The starting design was a nanobody (VHH) modelled against 50S ribosomal protein L17. Every structure and outcome described here comes from prediction, and nothing was measured.

Target sequence: MRHRKNFYKLKRKRSHRKCLLSNLAYNLIKYKIIRTTLIKAKSLRQYLEPILTKSKINTINNIRLVLKYLKNKVIINYLFNKIGPIIKKRNGGYLRIIKTNNRIGDNSKMALIMFVDKIL

Starting nanobody: EVQLVESGGGLVQAGGSLRLSCAASGFDFSSNNMGWYRQAPGKQRVVVASITDNGFTWYSNSVKGRFTISRDNAKNTVYLQMNSLKPEDTAVYYCAKGLGYDAENGVPLYKYWGQGTQVTVSS

Residues are numbered sequentially along each chain, not by an antibody scheme, and all mutations are in the nanobody.

CDR3 lay along a target strand. Its Tyr101 made backbone hydrogen bonds with target Ile33 and Arg35 and packed against Asn27, Tyr31 and Ile34, while the binder's Ala103 also paired with the Arg35 backbone. Next in the loop, Glu104 hydrogen-bonded to target Thr36 and formed salt bridges with Lys40 and Arg103. CDR2 met a helical surface, setting Phe56 against target Lys30, Val74 and Ile75, and Asn54 against target Tyr78.

## Design 1

With valine in place of Tyr101 and glutamine in place of Leu109, the design scored far below the start, which remained the incumbent, or best design so far. The tyrosine had covered target Asn27, Tyr31 and Ile34, and the leucine had rested on Arg35. The variant could not be placed reliably, perhaps because a small branched residue and a polar amide supplied too little nonpolar surface.

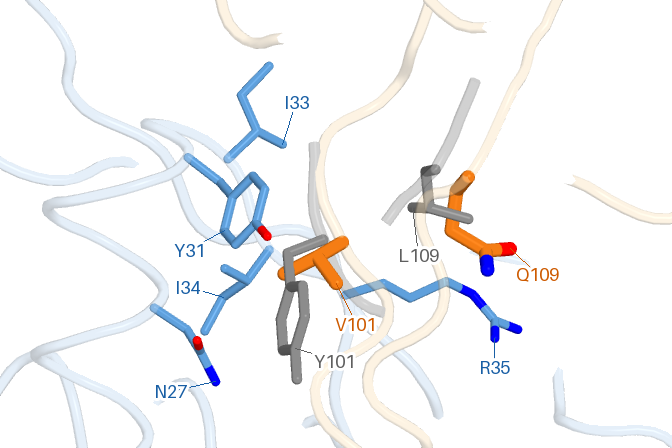
Valine in place of Tyr101 and glutamine in place of Leu109, with old side chains gray, new ones orange, and target residues including Tyr31 and Arg35 blue. Dashes in these pictures mark polar contacts in a single prediction; some don't hold up in repeat predictions, and the text doesn't count them.

## Design 2

Tyrosine in place of Phe56 was predicted to impair binding. The ring still met target Lys30 and Val74 but lost Ile75. The only addition was a hydroxyl, which probably suited this largely nonpolar patch poorly.

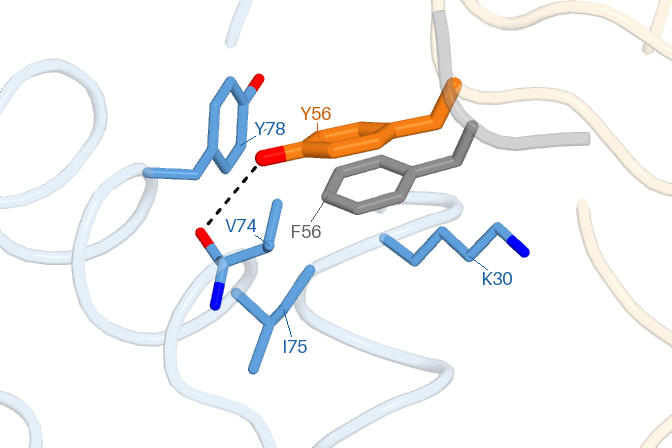
Tyrosine in place of Phe56, with target Lys30, Val74, Ile75 and Tyr78.

## Design 3

Glutamine in place of Ser31 and valine in place of Ser50 gave a poorer predicted binder. In CDR1, the longer glutamine packed against target Leu120, which serine had only grazed, while position 50 in CDR2 stayed marginal to target Tyr31. These contacts did not explain the decline.

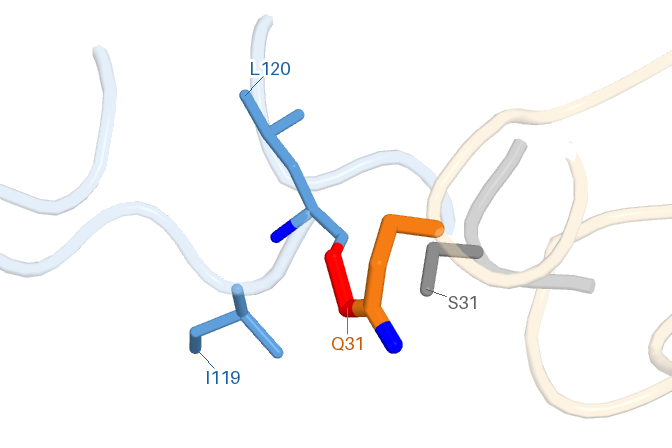
Glutamine in place of Ser31, with target Ile119 and Leu120.

## Design 4

This design carried valine in place of both Ser31 and Ala103, isoleucine in place of Tyr101 and proline in place of Glu104, and it scored below the incumbent. No dependable pose emerged. Proline lacks both glutamate's charge and a backbone NH, and isoleucine has no ring, so the hold of CDR3 on the strand may have suffered in several ways.

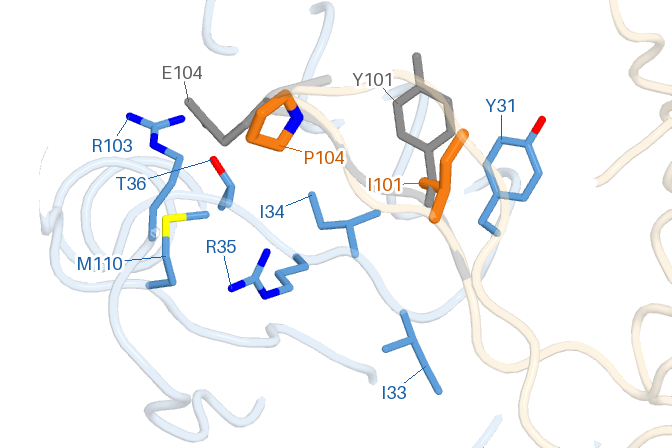
Isoleucine in place of Tyr101 and proline in place of Glu104, with target Tyr31, Arg35, Thr36 and Arg103.

## Design 5

Serine in place of Asp53 and phenylalanine in place of Tyr101 were predicted to improve binding, and both were carried forward. Position 53 gave up its salt bridge to target Lys32. Phe101 kept the backbone pairing and the packing against target Asn27 and Tyr31, though not Ile34, and binder Asp28 gained a salt bridge to target Lys118. The hydroxyl and the old charge pair thus seemed dispensable, although neither mutation could be credited alone.

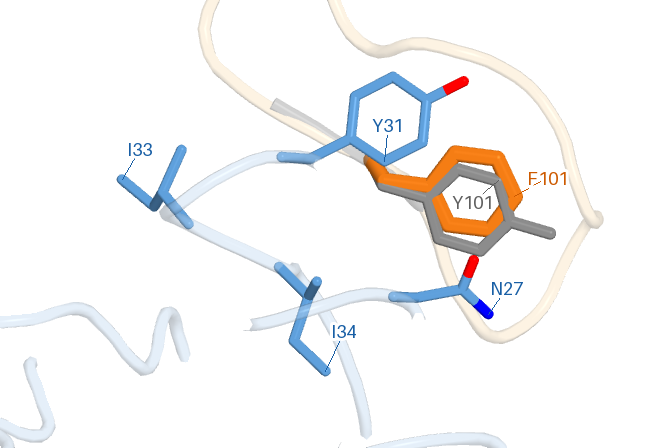
Phenylalanine in place of Tyr101, with target Asn27, Tyr31, Ile33 and Ile34.

## Design 6

Leucine in place of Phe56, serine in place of Trp58, aspartate in place of Leu99 and arginine in place of Glu104 were computed to be highly unfavorable. The binding mode became uncertain. Trp58 and Leu99 had made little contact, so likelier causes were the loss of the Phe56 ring and a positive charge introduced near target Lys40 and Arg103.

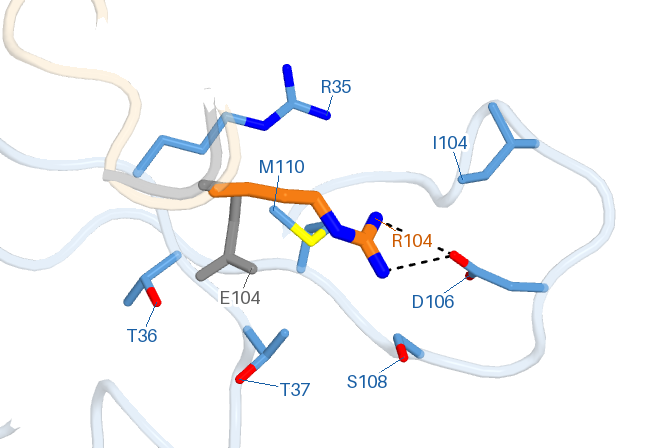
Arginine in place of Glu104, with target Arg35, Thr36, Thr37 and Met110.

## Design 7

A design with asparagine in place of Thr57 and tyrosine in place of Leu109 scored below the incumbent. Position 57 still only brushed target Lys30, and tyrosine lay against target Arg35 as leucine had, so the contacts offered no clear reason.

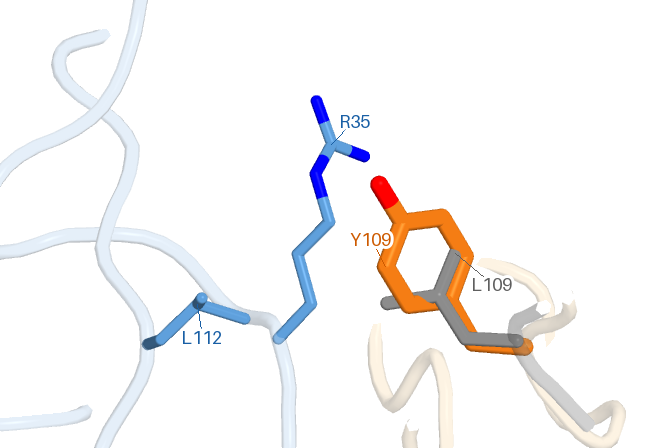
Tyrosine in place of Leu109, with target Arg35 and Leu112.

## Design 8

Isoleucine in place of both Ser31 and Phe101, valine in place of Thr57 and tyrosine in place of Glu104 made a much poorer predicted binder. Its position on the target was unresolved. The mutations removed a hydroxyl bonded to target Lys118, the ring against Tyr31 and the carboxylate bridging Lys40 and Arg103, any of which could have mattered.

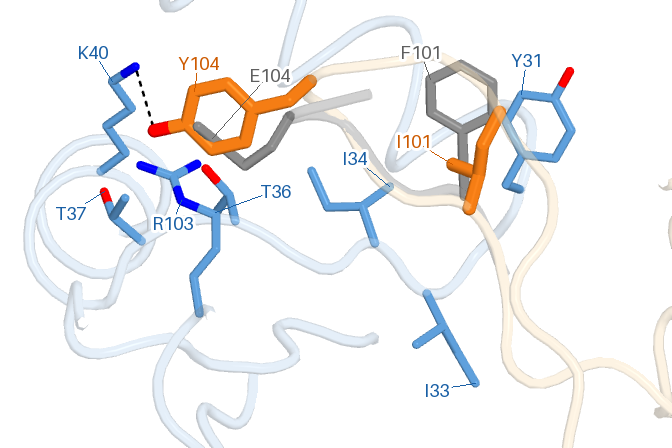
Tyrosine in place of Glu104 and isoleucine in place of Phe101, with target Tyr31, Ile34, Lys40 and Arg103.

## Design 9

Tryptophan in place of both Thr52 and Asn54, phenylalanine in place of Leu99 and glutamine in place of Ala103 were predicted to destabilize the complex severely. CDR3 gained contacts, Phe99 with target Ile33 and Gln103 with target Leu24 and Asn27. However, neither tryptophan settled on the target, Phe56 lost target Lys30 and Val74, and the salt bridge from binder Asp28 disappeared. Two bulky rings may have pushed CDR2 away, outweighing the gains.

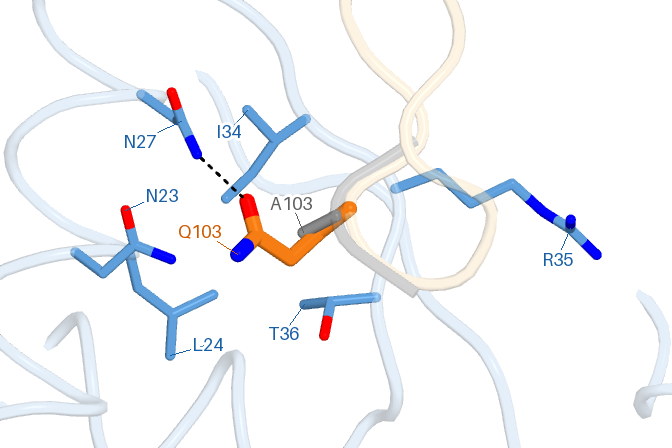
Glutamine in place of Ala103, with target Leu24, Asn27 and Arg35.

## Design 10

Glycine in place of both Ser31 and Phe56, alanine in place of Ser53 and serine in place of Asn54 were computed to be unfavorable. Hydrogen bonds to target Lys118 and Tyr78 were lost, and Gly56 merely skimmed target Lys30. Trimming these side chains apparently left the Val74 and Ile75 patch of the target uncovered.

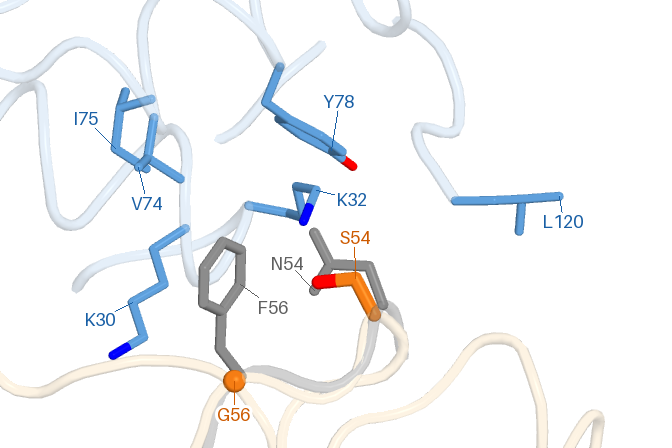
Serine in place of Asn54 and glycine in place of Phe56, with target Lys30, Val74, Ile75 and Tyr78.

## Design 11

With arginine in place of Gly100 and glutamine in place of Phe101, the design scored far below the incumbent. It had no trustworthy pose. Glycine had sat lightly by target Tyr31 and Ile33, with the phenylalanine packed alongside, and a charged residue followed by a polar one was plausibly a poor match for that hydrophobic surface.

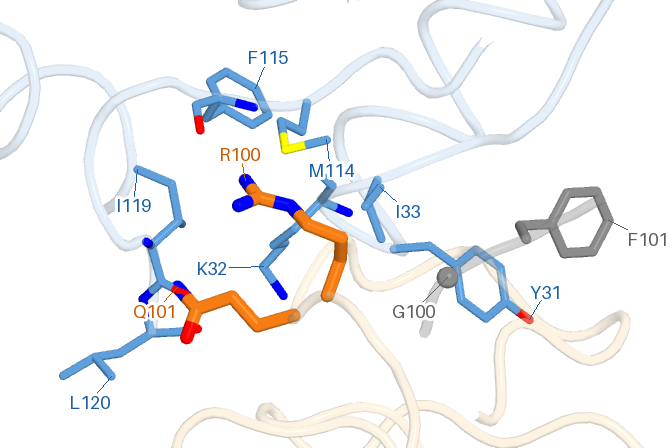
Arginine in place of Gly100 and glutamine in place of Phe101, overlaid on the earlier design's pose, with target Tyr31, Lys32 and Ile33.

## Design 12

Valine in place of Gly100 was predicted to improve binding greatly, and this design became the incumbent. Valine packed against target Ile33, which glycine had scarcely reached. Its neighbours Leu99 and Phe101 gained packing with target Tyr31 and Ile34, respectively, although Asn54 lost its hydrogen bond to target Tyr78 and Leu109 its contact with target Arg35. As the sole mutation, valine accounted for the gain, probably by filling a nonpolar gap and perhaps by stiffening the loop.

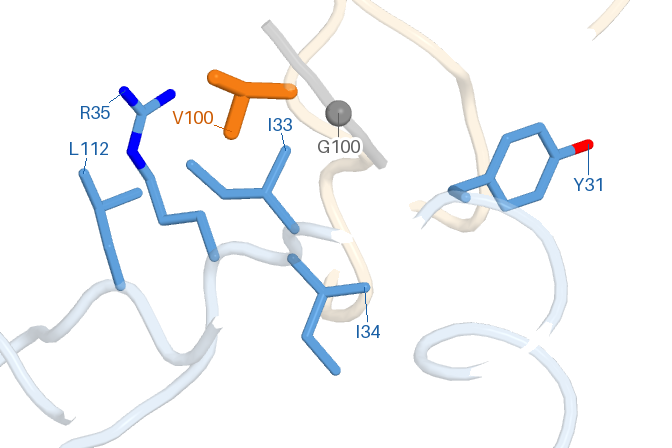
Valine in place of Gly100, with target Tyr31, Ile33, Ile34 and Arg35.

## Design 13

Aspartate in place of Ser31 and valine in place of Asn54 yielded a poorer predicted binder. Aspartate turned a hydrogen bond with target Lys118 into a salt bridge and added packing there and at Leu120, while valine kept the contact with target Tyr78. The contacts looked richer and left the outcome unexplained.

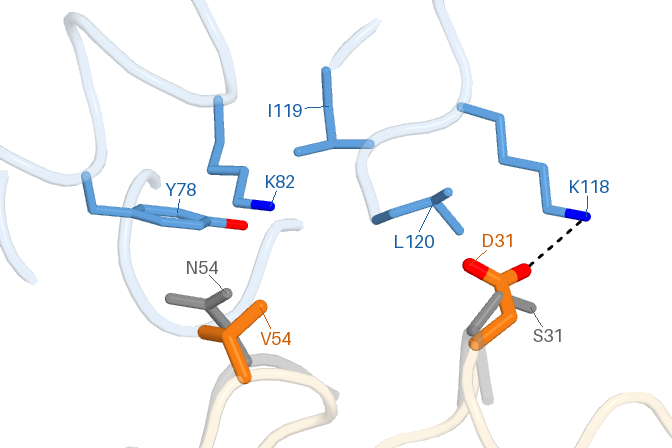
Aspartate in place of Ser31 and valine in place of Asn54, with target Tyr78, Lys118 and Leu120.

## Design 14

Threonine in place of Ser31, valine in place of Asn33, phenylalanine in place of Ser53 and tryptophan in place of Ala103 were predicted to impair binding sharply. No reliable arrangement was found. Valine and phenylalanine side chains could not reproduce the hydrogen bonds to the target's Tyr31 backbone and Lys32, and tryptophan may have crowded the strand pairing.

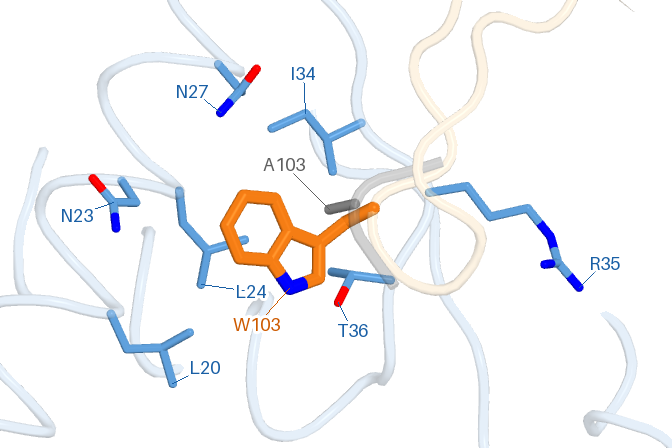
Tryptophan in place of Ala103, with target Leu24, Asn27, Ile34 and Arg35.

## Design 15

The pairing of aspartate in place of Asn54 with glycine in place of Phe56 was computed to be strongly unfavorable. Phenylalanine had spanned target Lys30, Val74, Ile75 and Tyr78, and glycine held none of them. Asp54 hardly reached target Tyr78, and Ser53 lost its hydrogen bond to target Lys32, suggesting that much of CDR2 had loosened.

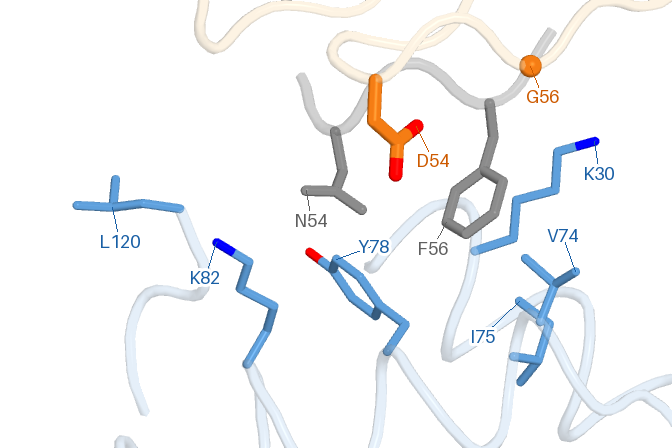
Aspartate in place of Asn54 and glycine in place of Phe56, with target Lys30, Val74, Ile75 and Tyr78.

## Design 16

Carrying valine in place of Ser31, threonine in place of Ser50, serine in place of Thr52 and asparagine in place of Phe56, this design scored far below the incumbent. Its pose was too uncertain to read. A small amide was probably a poor substitute for the ring at position 56, though the other mutations may have contributed.

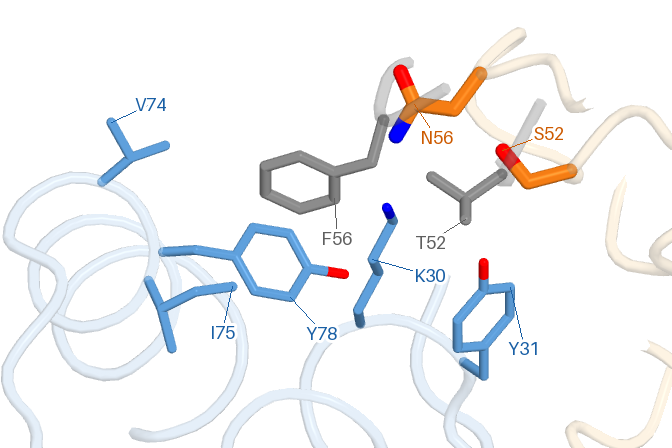
Asparagine in place of Phe56 and serine in place of Thr52, with target Lys30, Tyr31, Val74 and Ile75.

## Design 17

Threonine in place of Asp28, glycine in place of Asn54, serine in place of Leu99 and aspartate in place of Gly106 were predicted to stabilize the complex, and all four entered the incumbent. Ser99 still packed against target Tyr31, but the other three made little or no contact, and polar links to target Lys118 and Lys32 were lost. In exchange, Ser50 hydrogen-bonded to target Tyr31, Thr52 met target Lys30 and Val100 reached target Ile34. The set may have let the centre of the interface seat more closely.

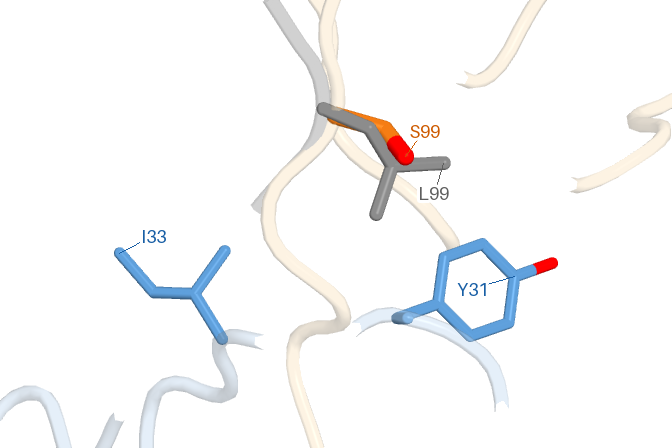
Serine in place of Leu99, with target Tyr31 and Ile33.

## Design 18

Tyrosine in place of Glu104 produced a far poorer predicted binder. The new side chain packed against target Thr37, Arg103 and Met110 and hydrogen-bonded to the target's Arg103 and Asp106, but both salt bridges and the bond to target Thr36 were gone. Negative charge appeared to matter more here than added packing.

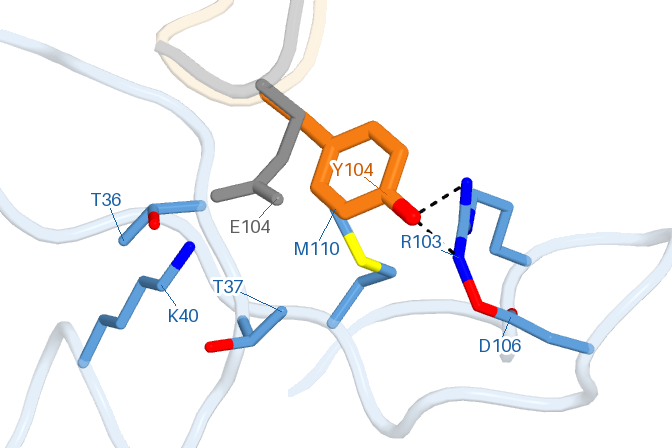
Tyrosine in place of Glu104, with target Thr36, Thr37, Lys40, Arg103 and Met110.

## The final design

Design 17 was the best overall, scoring far above the start with a confidently predicted interface. It combined Ser53 and Phe101 from design 5 and Val100 from design 12 with its own Thr28, Gly54, Ser99 and Asp106.

Final nanobody: EVQLVESGGGLVQAGGSLRLSCAASGFTFSSNNMGWYRQAPGKQRVVVASITSGGFTWYSNSVKGRFTISRDNAKNTVYLQMNSLKPEDTAVYYCAKGSVFDAENDVPLYKYWGQGTQVTVSS

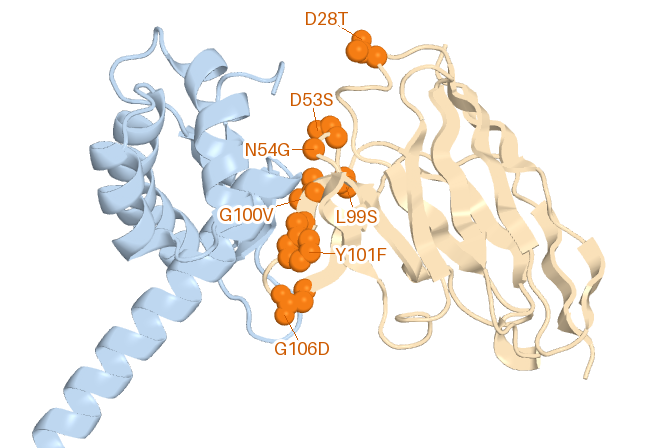
The whole final complex, with the target pale blue, the binder pale orange and side chains that differ from the start as orange spheres.

The predictions favored a CDR3 that paired with the target backbone at Ile33 and Arg35 through binder positions 101 and 103. They preferred a compact hydrophobic valine at 100, an aromatic ring at 101 and glutamate at 104, facing target Lys40 and Arg103. In CDR2 they favored phenylalanine at 56 over target Val74 and Ile75, where even tyrosine scored lower. Binder Asn33, Ser50, Thr52, Ser99 and Pro108 completed the interface around target Tyr31. Single mutations supported the choices at 56, 100 and 104, whereas the case for a ring at 101 and alanine at 103 rested on combined changes.

The predictions argued against removing either ring, giving up the charge at 104 or loading binder positions 52 to 54 with large aromatics. Extra contacts with target Lys118 and Leu120 did not reliably help, and the best predicted binding came from a close fit around target Tyr31, Ile33 and Ile34.